How does a binder grip a small, mostly helical surface where oily and charged side chains sit side by side? That is the problem posed by this site on an XRE family transcriptional regulator from the Bacteroidota/Chlorobiota group. Phenylalanine, leucine and isoleucine offer surface to bury, while glutamate and lysine are costly to take out of water.

The target sequence: MSKSVVKSEIELFAINKAKKLREEANLSQSELAFKLGVSNGFIGQVESIKFPSKYNLDHIDKLALIFNCSPKEFLPELPINKNSEEFLL

The starting binder, a nanobody: EVQLVESGGGLVQPGGSLTLSCAASGFTVSKYINAWYRQAPGKKRELVAAISSKGSIYYMDSVKGRFTISRDNAKNSVYLQMNSLRAEDTAVYYCARETLRIGYVESWGQGTLVTVSS

The two are predicted to dock like this:
């Protein structure tokens, strides 16, 4: 098998929000890893489509503290899985 | 009152070594993130190294393997051992107390100048 997508859309939503905040703050991946309390390479793995690494809820809570925002900012306001609606009714 | 006093800067030739010291008062260094920043002429202040309350350590890529941050809890002090110094390391070095919040340094020292020149 070729390399496949290893992250869900909801996981990518959180990852992309954290990446945007990191870049806006001019933080390196290593600097964010330090503040988040994770291994030096973890942020790079999370932000790469090649790796299954993703943020858990404890990471999201601490990211909100680090970036001084609500943990809700890392989740969409509405569910992402819109295509599943055609199977609900 | 929180105070941070840096010392140990000076003029050194390329390849040389210096130890920077930061004596802290008004707080316990082991309970906070302690950091060394530097600012070269015409550049923004940049994070060089940091040590967390849990003892985790960060280094910027260009100093990894050459600089060592450490903490002496008995002396309430933070150190930066700088080896294999290069001209690009020339800067004013600042000791800082940080929080987890981005863009918030609670306290700065006055800085100590390190000049690497042949």

Every structure and outcome here is computed, by comparing predicted interfaces, and none is measured. Numbering runs sequentially along each chain, not by an antibody scheme, and residues are the binder's unless marked as the target's. Each step modifies the incumbent, the best design so far, and is judged against it.

Problem: S52 in the CDR2 loop rests on target F34, while I102 in CDR3 touches target L27, K35, I66 and F67. What do S52->F and I102->L do?

Solution: Predicted binding is reduced, and no reliable pose emerges. Bulk at 52 or altered branching at 102 could be responsible.

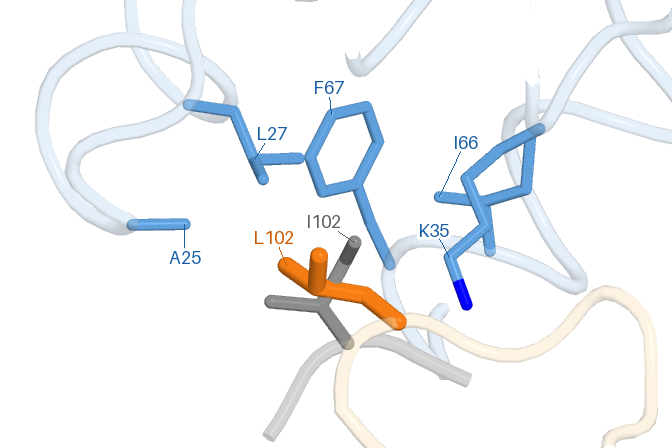
I102->L near target L27, I66 and F67, with the old side chain gray, the new one orange and target residues blue. Here and below, any dashes link polar atoms that lie close in one sampled model; a bond that most other predictions lack is treated as absent in the text.

Problem: In CDR2, I57 only grazes target F34, whereas Y58 lies across target S30, E31 and F34. How do I57->L and Y58->N fare?

Solution: They reduce predicted binding and leave the nanobody's placement uncertain. Losing the broad ring at 58 is the likelier cause.

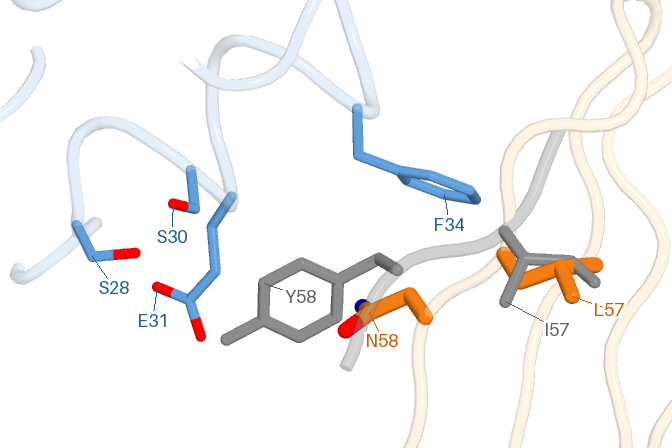
Y58->N and I57->L beside target S30, E31 and F34.

Problem: S52 meets target F34, and CDR3's L100 leans on target K35 and L65. What follows from S52->V and L100->Q?

Solution: Predicted binding is reduced, with no trustworthy pose to inspect. Polar glutamine may suit leucine's greasy niche poorly, though valine could also contribute.

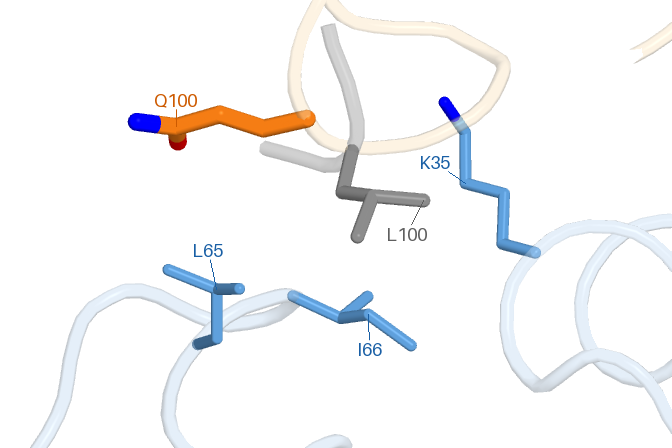
L100->Q overlaid on the earlier pose, with target K35, L65 and I66.

Problem: The binder's N34, in CDR1, has no lasting target contact, while I102 nestles against target L27, K35, I66 and F67. What about N34->M and I102->V?

Solution: Predicted binding is improved, and both replacements enter the incumbent. V102 keeps those contacts and a backbone hydrogen bond with target I66, while L100 gains a backbone hydrogen bond to target K35. The smaller valine may let the loop settle, or methionine may act indirectly.

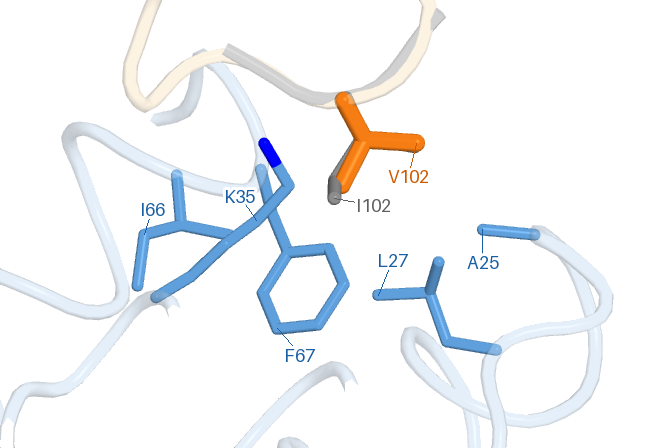
I102->V among target L27, K35, I66 and F67.

Problem: S52 sits against target F34, which I57 merely brushes. What happens with S52->D and I57->L?

Solution: Predicted binding is essentially unchanged, so the incumbent stays. Both new residues meet the ring much as before, although S56 loses touch with target F34 and L100 with target L65. Position 52 apparently tolerates a small charged group.

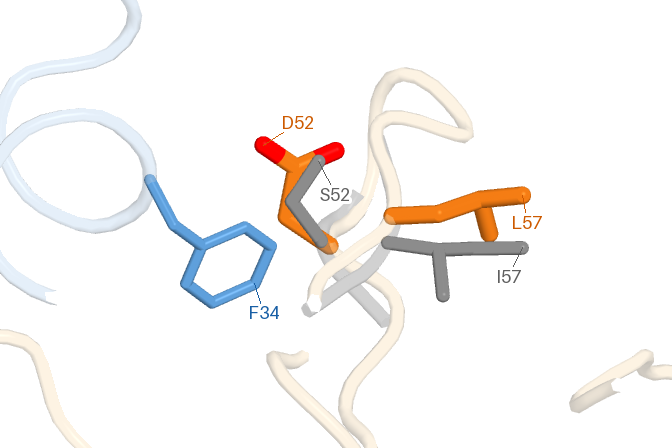
S52->D and I57->L around target F34.

Problem: CDR2's S56 touches target F34, and Y58 covers target S30, E31 and F34. Where do S56->M and Y58->R lead?

Solution: Predicted binding is sharply reduced, and the complex has no dependable pose. Long, flexible side chains may fit around the target's ring less well than serine and a flat aromatic.

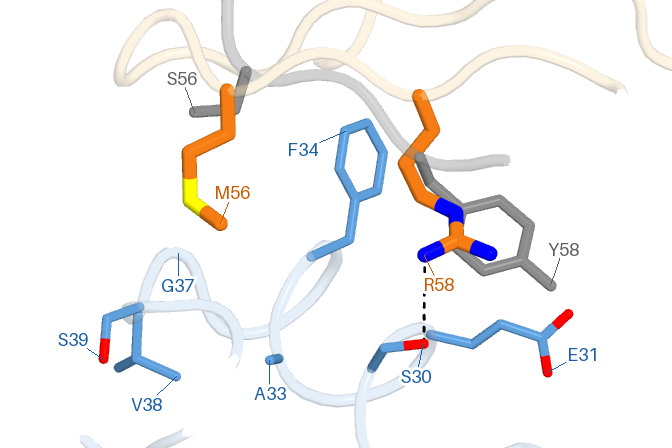
Y58->R and S56->M near target S30, E31, F34 and V38.

Problem: S52 borders target F34, and CDR3's R101 lies against target N68. What is the effect of S52->F with R101->A?

Solution: Predicted binding is greatly reduced, without a convincing pose. Both variants carrying F52 lose ground, which suggests crowding, but neither isolates it.

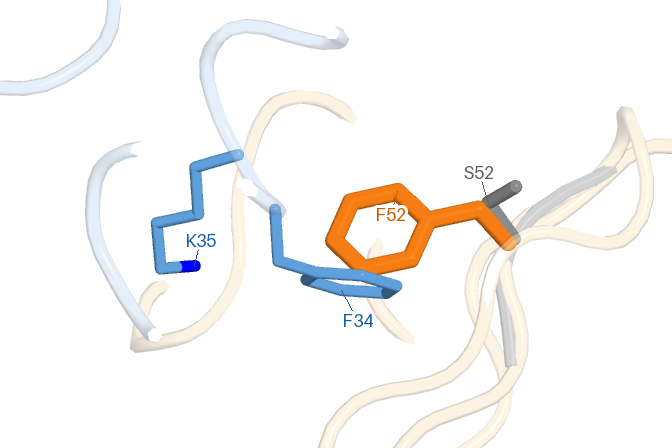
S52->F overlaid on the earlier pose, with target F34 and K35.

Problem: R101 contacts target N68, and V102 fits against target L27, K35, I66 and F67. Do R101->M and V102->M make a difference?

Solution: The pair reduces predicted binding, and the new contacts cannot be placed reliably. Methionine may be too long for valine's spot.

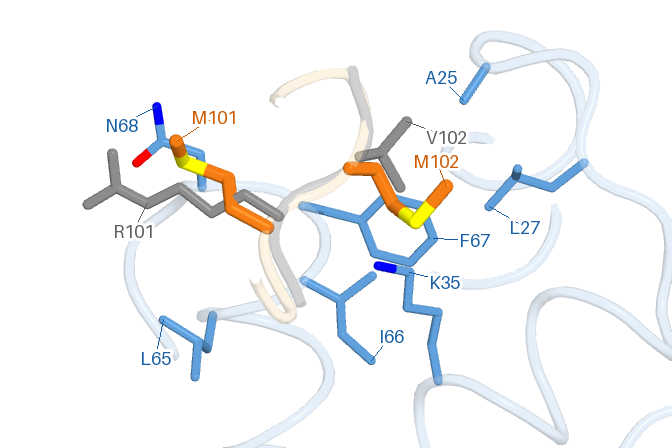
V102->M and R101->M with target L27, I66, F67 and N68.

Problem: CDR2's A50 touches target F34, Y58 spans target S30, E31 and F34, and R101 meets target N68. What comes of A50->L, Y58->F and R101->T?

Solution: Predicted binding is improved, and all three are carried forward. L50 and F58 keep their predecessors' partners. T101 still touches target N68 and adds a hydrogen bond to the backbone of target L65, a plausible source of the gain, though the replacements are not separated.

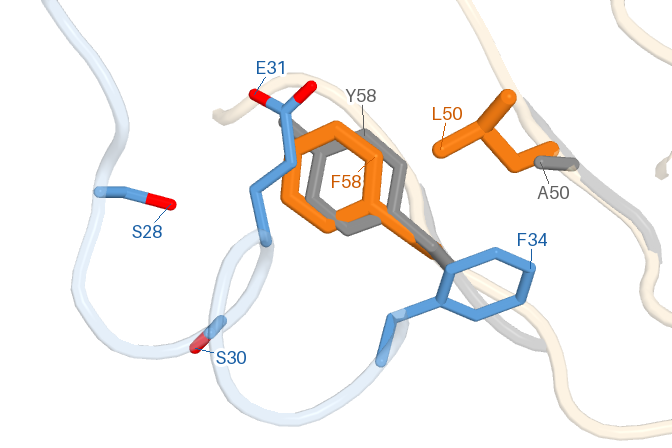
Y58->F and A50->L facing target S30, E31 and F34.

Problem: L50 presses on target F34, and CDR3's E98 forms a salt bridge with target K35. How does the design respond to L50->A and E98->D?

Solution: With predicted binding improved, this becomes the incumbent. A50 still reaches target F34, while the shorter D98 gives up the salt bridge and has no steady partner on the target. The contacts do not explain the gain.

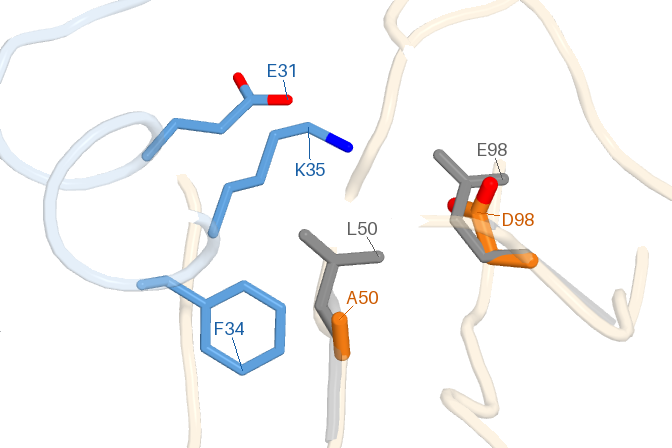
L50->A and E98->D with target E31, F34 and K35.

Problem: F58 covers target S30, E31 and F34, T101 bonds to target L65, and V102 touches target L27, K35 and F67. What if F58->Y, T101->R and V102->I restore the starting residues?

Solution: Predicted binding is reduced. Y58 keeps the same partners and I102 adds packing against target I66, but R101 trades the hydrogen bond for contact with target N68. That trade may be costly, as may the extra bulk at 102.

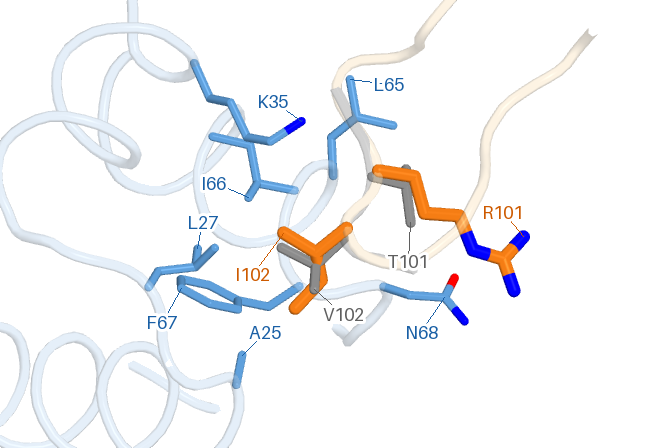
V102->I and T101->R near target L65, I66, F67 and N68.

Problem: F58 lies over target S30, E31 and F34. L100 touches target K35, K62 and L65, with a backbone hydrogen bond to that K35. What do F58->V and L100->Y bring?

Solution: They reduce predicted binding. V58 reaches the same residues with a smaller surface, and Y100 retains only packing against target K35. Tyrosine probably fits leucine's space poorly.

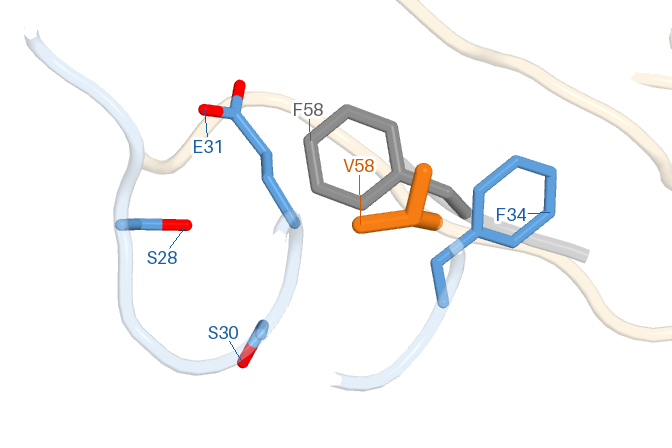
F58->V beside target S30, E31 and F34.

Problem: S56 flanks target F34, and CDR3's T99 makes a backbone hydrogen bond to target K35. How about S56->T and T99->R?

Solution: Here predicted binding is reduced. Both interactions survive and T101 gains contact with target N68, so the contacts leave the loss unexplained.

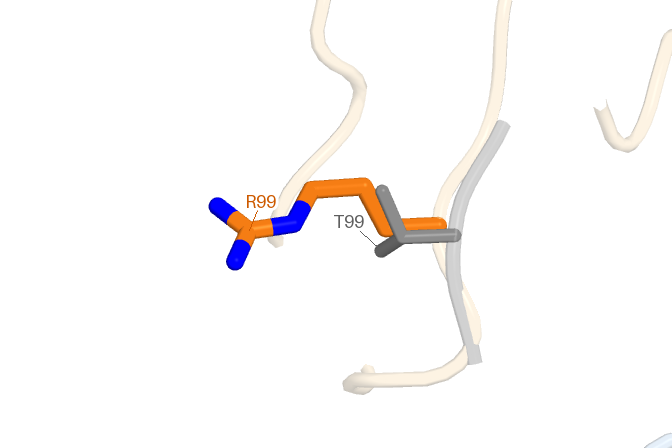
T99->R, with no target residue close enough to draw.

Problem: F58 rests on target S30, E31 and F34, and V102 on target L27, K35 and F67. What results from F58->N and V102->I?

Solution: Predicted binding is strongly reduced. N58 misses target S30, and framework residue L47 loses target E31, although I102 adds packing with target I66 and T101 with target N68. The missing ring probably loosens its side of the interface.

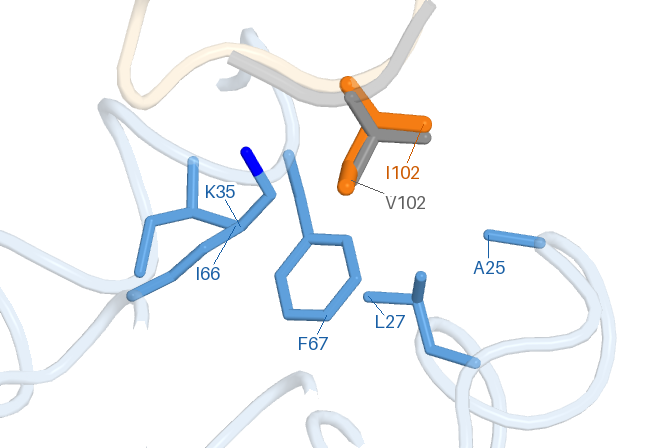
V102->I amid target L27, K35, I66 and F67.

Problem: I57 skims target F34, while F58 contacts target S30, E31 and F34. Do I57->L and F58->Y shift anything?

Solution: Predicted binding is about unchanged, and the incumbent stands. The contacts persist, suggesting that the ring at 58 matters more than whether it bears a hydroxyl.

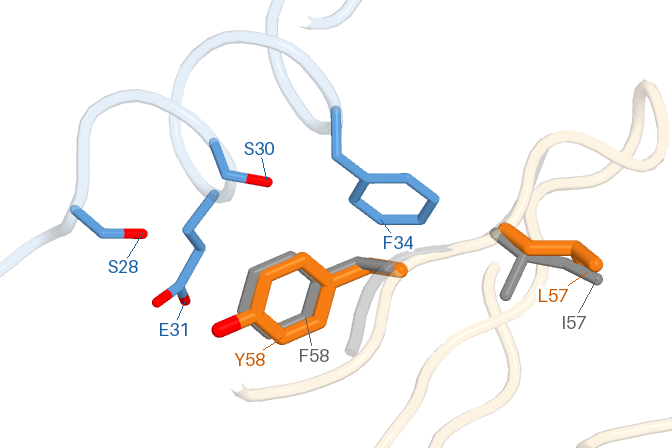
F58->Y and I57->L next to target S30, E31 and F34.

Problem: CDR1's I33 leans on target F34, which CDR2's I51 scarcely reaches. What do I33->G and I51->L change?

Solution: Predicted binding is reduced. L51 remains marginal, and G33 makes no lasting contact. Removing that side chain likely uncovers part of the target's ring.

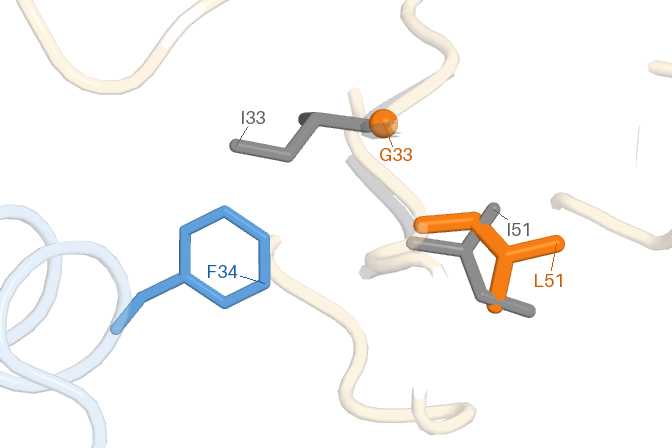
I33->G and I51->L with target F34.

Problem: L100 meets target K35, K62 and L65, and V102 meets target L27, K35 and F67. How do L100->W and V102->I turn out?

Solution: Predicted binding is reduced by a wide margin. W100 loses target K62 and the backbone hydrogen bond to target K35, while I102 packs against target I66 in place of target F67. D98 gains a salt bridge with target K35, but the larger side chains probably unseat the loop.

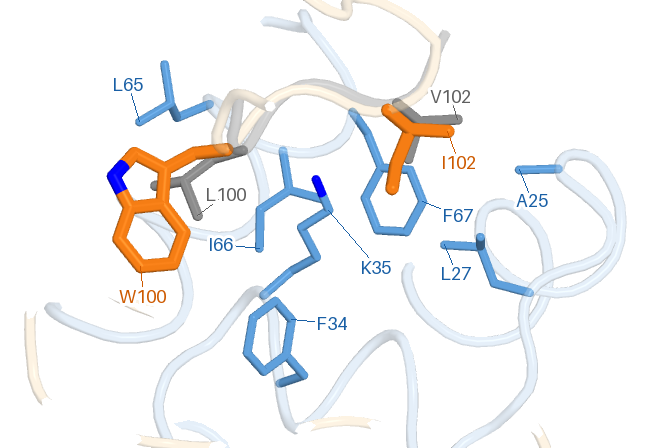
V102->I and L100->W near target L27, K35, L65, I66 and F67.

The best design overall comes from the tenth step. It carries N34->M, Y58->F, E98->D, R101->T and I102->V, and its predicted binding is greatly improved over the start, though the modelled interface is only moderately confident.

Its sequence: EVQLVESGGGLVQPGGSLTLSCAASGFTVSKYIMAWYRQAPGKKRELVAAISSKGSIFYMDSVKGRFTISRDNAKNSVYLQMNSLRAEDTAVYYCARDTLTVGYVESWGQGTLVTVSS

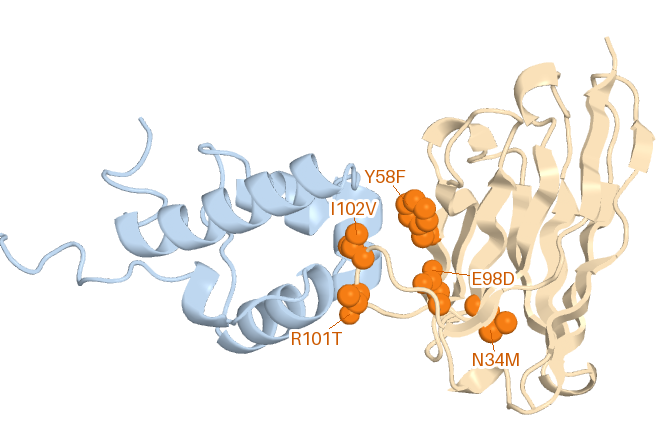
The final complex, with the target pale blue, the binder pale orange and side chains that differ from the start as orange spheres.

The predictions favor a binder that holds two neighboring patches. Around target F34, they favor hydrophobic I33, small residues at 50, 52 and 56, and phenylalanine or tyrosine at 58, with L47 against target E31. Along target K35 and L65 to F67, they favor a compact CDR3: backbone hydrogen bonds from 99, 100 and 102, leucine at 100, a hydrogen-bonding threonine at 101 and valine at 102. A salt bridge from 98 to target K35 appears dispensable.

Because replacements always come in groups, each preference is an inference. With that caution, the predictions argue against large aromatics at 52 or 100, losing the ring at 58, stripping the side chain from 33, and enlarging 102 beyond valine.